Researcher: How does a small protein grip a surface where exposed methionines lie among charged side chains and loops offering backbone hydrogen bonds? That is the problem at this site on a bacterial carbonic anhydrase.

The target sequence is: MKKFVVGLSSLVLATSSFAGGGWSYHGEHGPEHWGDLKDEYIMCKIGKNQSPVDINRIVDAKLKPIKIEYRAGATKVLNNGHTIKVSYEPGSYIVVDGIKFELKQFHFHAPSEHKLKGQHYPFEAHFVHADKHGNLAVIGVFFKEGRENPILEKIWKVMPENAGEEVKLAHKINAEDLLPKDRDYYRYSGSLTTPPCSEGVRWIVMEEEMEMSKEQIEKFRKIMGGDTNRPVQPLNARMIMEK

The starting minibinder, 70 residues long, is: MKKITIYVGSSKLGKFVEEKEKEIKDKKDLEKVVEEIFKKYPEEEKINFWIFDEEGNIIAEYTPGWGFVQ

Backbone model:
Amino acid sequence: MKKFVVGLSSLVLATSSFAGGGWSYHGEHGPEHWGDLKDEYIMCKIGKNQSPVDINRIVDAKLKPIKIEYRAGATKVLNNGHTIKVSYEPGSYIVVDGIKFELKQFHFHAPSEHKLKGQHYPFEAHFVHADKHGNLAVIGVFFKEGRENPILEKIWKVMPENAGEEVKLAHKINAEDLLPKDRDYYRYSGSLTTPPCSEGVRWIVMEEEMEMSKEQIEKFRKIMGGDTNRPVQPLNARMIMEK
Amino acid sequence: MKKITIYVGSSKLGKFVEEKEKEIKDKKDLEKVVEEIFKKYPEEEKINFWIFDEEGNIIAEYTPGWGFVQ
Repeated sequence: MKKFVVGLSSLVLATSSFAGGGWSYHGEHGPEHWGDLKDEYIMCKIGKNQSPVDINRIVDAKLKPIKIEYRAGATKVLNNGHTIKVSYEPGSYIVVDGIKFELKQFHFHAPSEHKLKGQHYPFEAHFVHADKHGNLAVIGVFFKEGRENPILEKIWKVMPENAGEEVKLAHKINAEDLLPKDRDYYRYSGSLTTPPCSEGVRWIVMEEEMEMSKEQIEKFRKIMGGDTNRPVQPLNARMIMEK
Repeated sequence: MKKITIYVGSSKLGKFVEEKEKEIKDKKDLEKVVEEIFKKYPEEEKINFWIFDEEGNIIAEYTPGWGFVQ
């Protein structure tokens, strides 16, 4: 057979289930199958500390405030076929547990990945940080439908429509402008919400939601081709604490 | 003496395996409690634990890959 035996899908964009890293949010390579796609993804199947979760049964604790030290540093917007990911230059960080975690990127999901007391928000942003050993801390922020978010709009107006496309931002964005002013948070131990589903992730989900417009939500969903959320996972032997 | 409550969860089993109360005098006693937890459970159990004071404040926390939270 010639190299065009798969000719109809030579563009491969619509068939990312084969080419695009092998996992997807639906179908044969959807979340229920992730753990079987590669040996490296086994934690998606057997992990007991998986994310996202339904934030319910919350333990009231005196959590310490998170120190957030962001500068303007968002530089590039990538469509990776699974989300829109915004790269961050070095120098911005948070301090959690006395450990400095450097902001690496933020990205989006629609609908939200976490539930709050059984309910999804229409949108969730993840701000991914790493310490000097590569351990992760992720801040999650819910968005409700409301007013257009002018900071998101700087990203949205250049949002790449096709997987693999990357665009430089004309002006650096400060990720702090996407965080709620009220810094109260839920905290739990979880995982990456995509393959390889690696555990040991410090999850910090902000209690206060932000707003974005219906049109902003709909544009993201259209470009991504549908839902981009992993189903919630069992809490198992974990506590979710709040500030 | 202060009363603390200890919860230990097994990540391997996906369930809580211990809940107990204990009295301690000070931070040195708390450090001994933590040491006893790690001695009791083998590394492959991948334990999580939380220690609360009588007021319900979290005074120690551990999960595989995390440090302690005071």

Modeller: It has to cover the greasy atoms without stranding the polar ones. All structures and binding effects discussed here are computed, not measured. Each candidate is compared with its parent, the best design up to that point.

Researcher: Take G14->K. This glycine in the binder's second strand only grazes target K48, N236 and A237.

Modeller: Predicted affinity is lower. The binder adopts a different pose, with K14 against target R57. A long, positive side chain may fit poorly where glycine sits close to the target's loops. The starting design remains the parent.

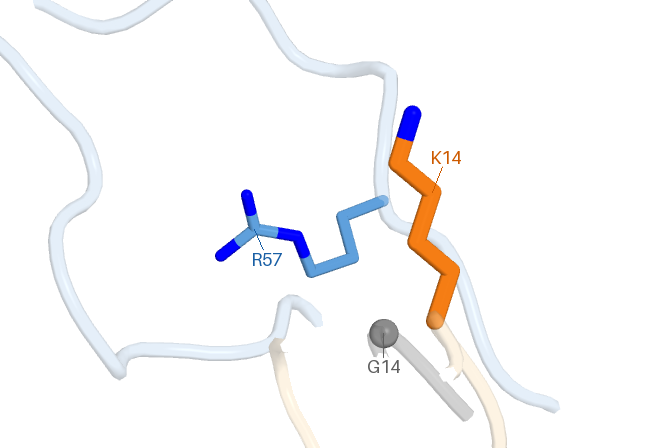
G14->K near target R57, with the old binder laid onto the new pose, the old side chain in gray, the new one in orange and target residues in blue. In every panel, a dashed line is a polar contact in that particular model; only those that persist from model to model count as bonds in the text.

Researcher: What about G14->K+W66->Y? Binder W66, in the fifth strand, lies against target R187, Y188, S189, V201 and R202, and hydrogen-bonds to the G200 backbone.

Modeller: Predicted affinity is about unchanged, so the parent stays. The pose again differs, with K14 on target R57 and Y66 on target E199 and G200. Tyrosine seems to offset the lysine's cost, but that says little about whether it can replace tryptophan in the original pose.

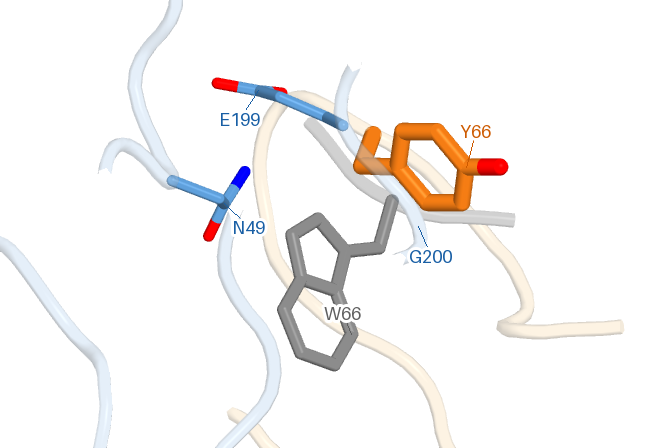
W66->Y with target N49, E199 and G200, the old binder laid onto the new pose.

Researcher: And S10->G+K15->R? These binder residues, in the first and second strands, each just brush target A237.

Modeller: This candidate is expected to be a weaker binder and is dropped. Both new residues still only brush A237, so the contacts offer no explanation. Glycine could loosen the strand, but neither mutation can be blamed individually.

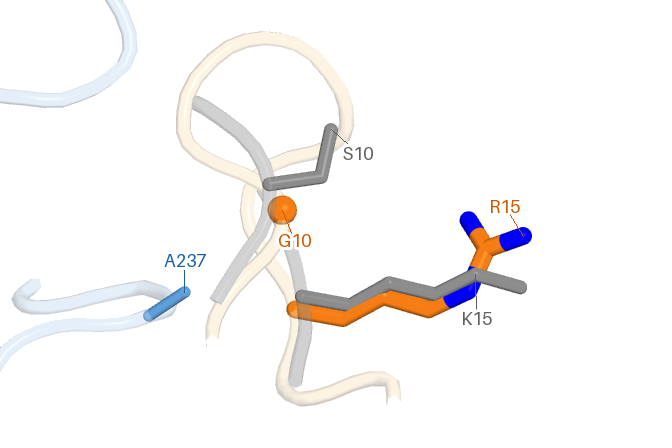
S10->G+K15->R beside target A237.

Researcher: How does S11->V+W66->Y fare? Binder S11, in a loop, hydrogen-bonds to target N49, while W66 covers the patch around target S189 and R202.

Modeller: There is no appreciable change in predicted affinity, and the parent is retained. In a different pose, V11 meets target A237 and Y66 meets target N49. A similar outcome can therefore conceal a rearranged interface.

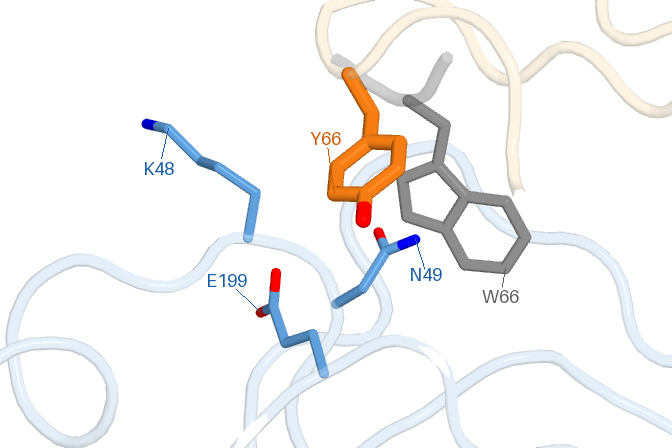
W66->Y with target K48, N49 and E199, the old binder superposed on the new pose.

Researcher: Binder N48, in the third strand, hydrogen-bonds to the backbone of target A237. What does N48->D do?

Modeller: It lowers predicted affinity and is not kept. D48 hardly reaches A237, and binder W66 loses contact with target R187. Asparagine's amide can donate a hydrogen bond to a backbone carbonyl, whereas charged aspartate cannot, which probably explains why so similar a shape falls short.

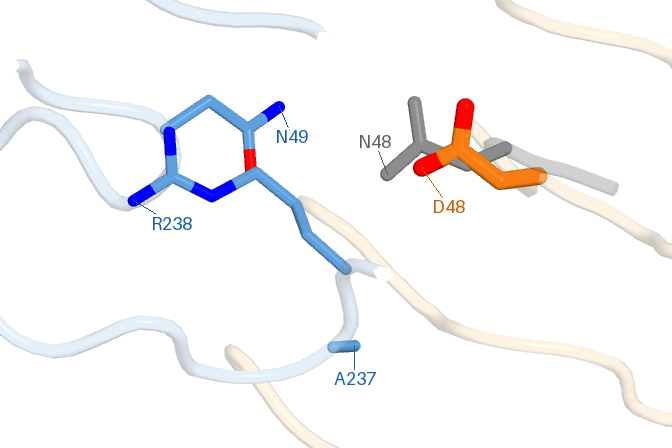
N48->D with target N49, A237 and R238.

Researcher: On the same strand, binder W50 rests against target R238, M239 and M241. What happens with W50->R?

Modeller: Predicted affinity is far lower, so W50 stays. No reliable pose emerges, leaving no new contacts to interpret. The likely trouble is that a broad aromatic surface suited to methionines gives way to a positive charge beside a target arginine.

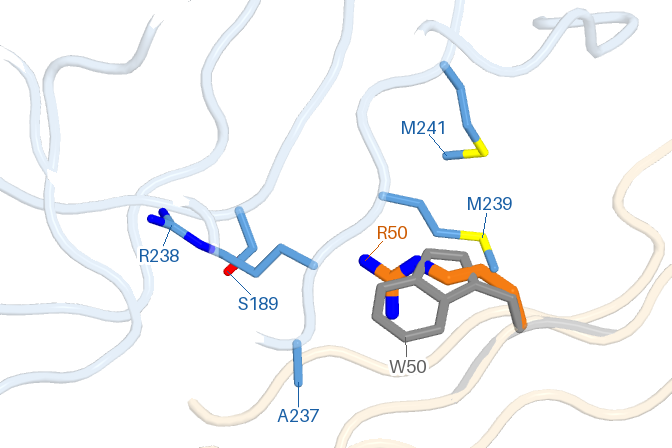
W50->R laid onto the parent's pose, with target S189, A237, R238, M239 and M241.

Researcher: Consider W50->F+F52->M. Alongside W50 on the methionine patch, binder F52 in the third strand contacts target V59 and M239.

Modeller: A much weaker binder is expected, and the parent stands. The pose shifts: F50 keeps only target M239, M52 meets target A61, and binder G56 gains a backbone hydrogen bond with target K62. Reduced coverage of the methionines plausibly outweighs that bond, though the two mutations' effects cannot be separated.

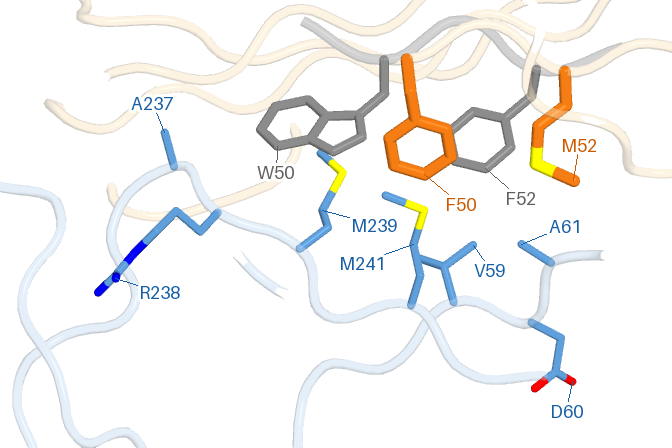
W50->F+F52->M with target V59, A61, R238, M239 and M241.

Researcher: What of K15->E, at the second-strand lysine that skims target A237?

Modeller: Predicted affinity is higher, and this candidate becomes the parent. E15 still only skims A237. Elsewhere, binder N48 gains a hydrogen bond to target N49, while binder W66 loses contact with target R187. With little direct contact, the benefit may be electrostatic, since a negative charge should suit a target surface bearing K48 and R238.

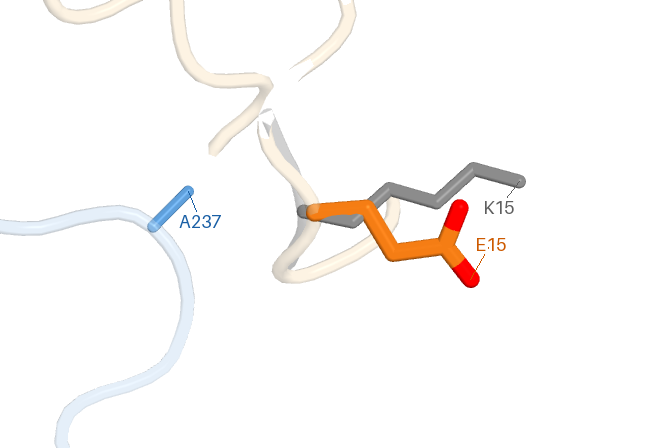
K15->E beside target A237.

Researcher: With E15 in place, what does S11->V do alone? The serine hydrogen-bonds to target N49.

Modeller: It leaves predicted affinity about level and is not carried forward. V11 rests against N49 without the hydrogen bond. Either that bond contributes little here or the new packing makes up for it.

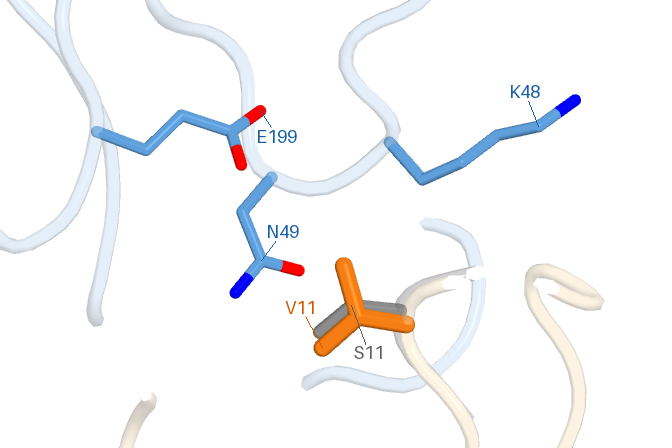
S11->V with target K48, N49 and E199.

Researcher: And F52->V? In this parent, binder F52 touches target V59, A61, M239 and M241.

Modeller: The candidate is expected to be a far weaker binder, so F52 stays. V52 makes no lasting target contact, the pose shifts, and binder I58 loses a backbone hydrogen bond with target A61. Valine is hydrophobic and suits strands, but is probably too short to reach across this interface.

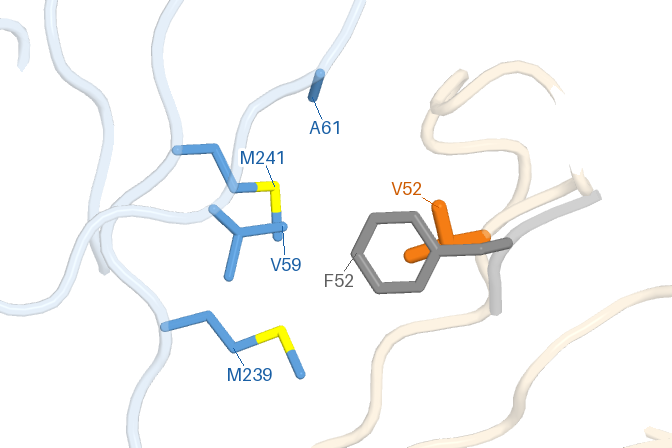
F52->V with target V59, A61, M239 and M241.

Researcher: How about Y7->F+K46->Y? Binder Y7, in the first strand, leans on target M239, and binder K46, in a loop, has no persistent target partner.

Modeller: This is expected to be a stronger binder, and both mutations join E15 in the parent. F7 keeps the M239 contact. Y46 lies against target K48 and N49 and hydrogen-bonds to target E199 and the K48 backbone. Binder S11 also reaches target K48, and binder G56 forms a backbone hydrogen bond with target K62. Meanwhile binder F16 lets go of target R238, and binder F52 of target V59 and A61. Tyrosine's combination of ring packing and hydrogen bonding is an attractive explanation, but neither mutation appears alone, so the credit belongs to the pair.

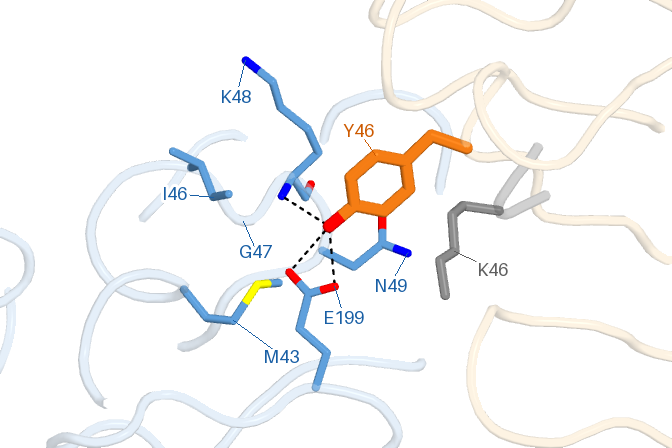
K46->Y with target M43, I46, G47, K48, N49 and E199.

Researcher: Binder W50 still spans target R238, M239 and M241. What follows from W50->L?

Modeller: Much lower predicted affinity, so the parent is unchanged. L50 touches both methionines but not R238. Binder N48 loses its bond to the target A237 backbone, and binder F52 loses both methionines. This suggests that the large tryptophan ring also holds its neighbours in position against the target.

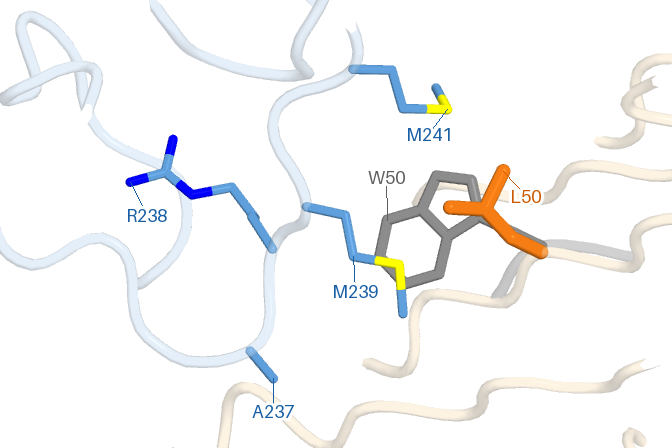
W50->L with target A237, R238, M239 and M241.

Researcher: What does W66->Y do by itself? Here the tryptophan contacts target G200 and R202 and hydrogen-bonds to the G200 backbone.

Modeller: Predicted affinity is far lower, and W66 is retained. Y66 touches target S189, G200 and R202 but lacks the backbone bond. Binder T63 gains a hydrogen bond to target N49, and binder N57 loses target K62. In this pose, tryptophan's ring NH probably reaches a carbonyl that tyrosine's hydroxyl cannot. The earlier candidates that tolerate tyrosine sit differently on the target.

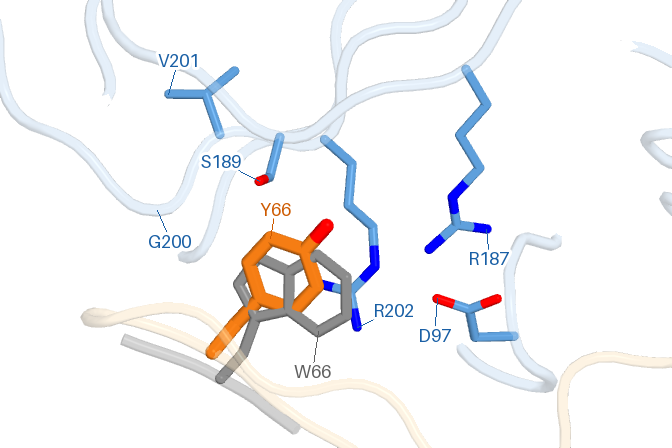
W66->Y with target D97, R187, S189, G200, V201 and R202.

Researcher: Binder N57, in a loop, sits against target K62. What about N57->L?

Modeller: A weaker binder is expected, so asparagine stays. L57 still meets K62, and binder F52 regains target A61, so the contacts do not account for the loss. A polar residue may simply suit this loop and the nearby lysine better.

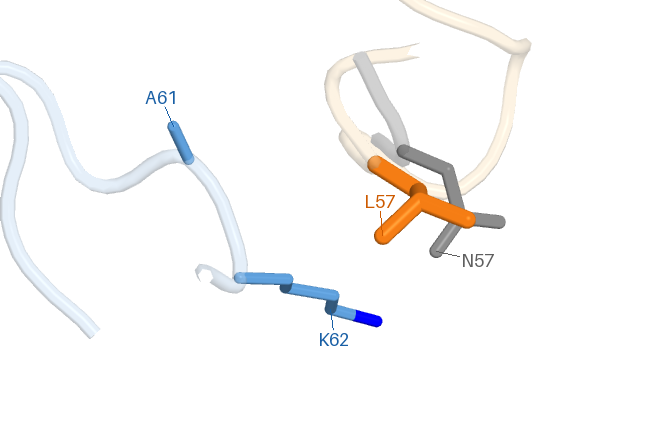
N57->L with target A61 and K62.

Researcher: And L13->K+W66->Y? Binder L13 is a loop residue with no regular target contact, while W66 has its bond to target G200 and its contact with R202.

Modeller: Predicted affinity is lower, and neither mutation is kept. K13 finds no steady partner. Y66 again meets target S189, G200 and R202 without the backbone bond, and binder T63 bonds to target N49. The loss is smaller than with W66->Y alone, so K13 may soften it, although the contacts do not show how.

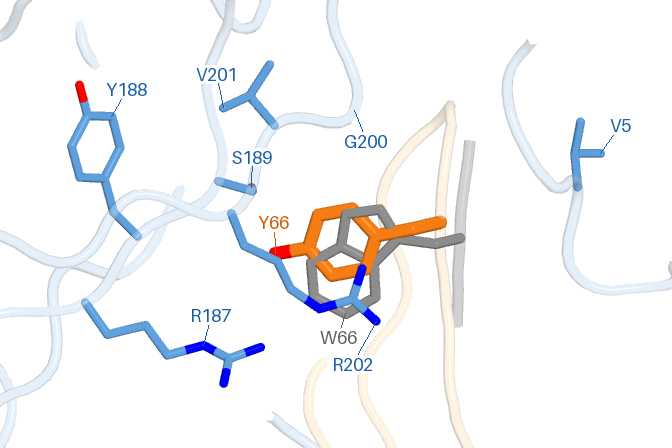
W66->Y with target R187, Y188, S189, G200, V201 and R202.

Researcher: What does S11->V+W66->Y do on this parent? Binder S11 now touches target K48 as well as bonding to N49, and W66 holds target G200 and R202.

Modeller: It is expected to give a much weaker binder and is set aside. V11 keeps only the K48 contact, and Y66 touches target S189, G200 and R202 with no hydrogen bond. Binder Y46 loses its hold on target K48 and N49, although binder F16 gains target R238 and binder W50 gains target A237. W66->Y alone is similarly costly, so it may suffice as an explanation. The same pair is about neutral on the starting design, showing how an outcome can depend on parent and pose.

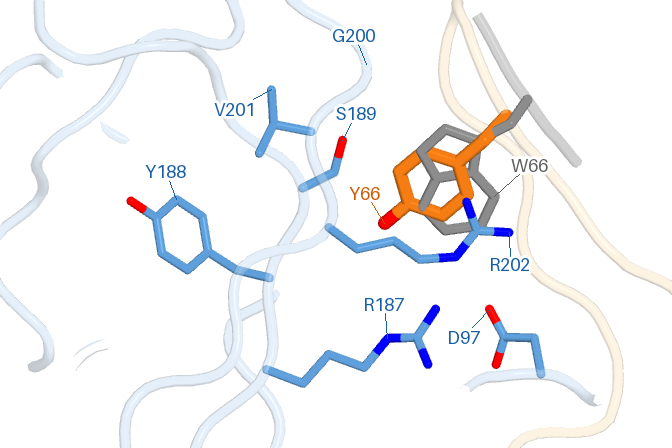
W66->Y with target D97, R187, Y188, S189, G200 and R202.

Researcher: Which design comes out best overall?

Modeller: The one carrying Y7->F+K15->E+K46->Y. Its predicted affinity is far higher than the starting design's, and its interface is modelled with confidence.

Its sequence is: MKKITIFVGSSKLGEFVEEKEKEIKDKKDLEKVVEEIFKKYPEEEYINFWIFDEEGNIIAEYTPGWGFVQ

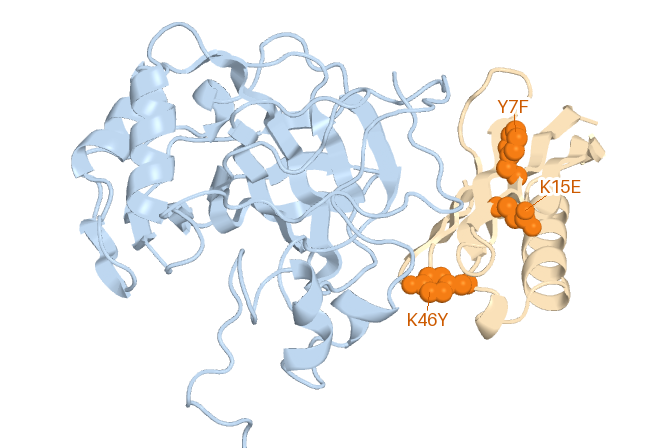
The whole final complex, with the target in pale blue, the binder in pale orange and the side chains changed by Y7->F+K15->E+K46->Y as orange spheres.

Researcher: So what does this target want from a binder?

Modeller: The predictions favor large aromatic side chains over target M239 and M241, above all binder W50 and F52, with F7 and F16 also covering M239. They also favor precisely placed hydrogen bonds to the target's backbone, from binder N48 to A237 and from binder W66 to G200. Binder E61 forms a salt bridge with target R187 and binder T63 bonds to target S189, though no mutation tests either.

Around that core, the predictions favor glutamate at binder position 15, asparagine over leucine at 57, and, together with F7, a tyrosine at 46 that reaches target K48, N49 and E199. Binder position 11 can tolerate valine, at least before Y46 is present. They argue against smaller side chains at 50 and 52, arginine at 50, aspartate at 48, lysine alone at 14 and, in this pose, tyrosine at 66.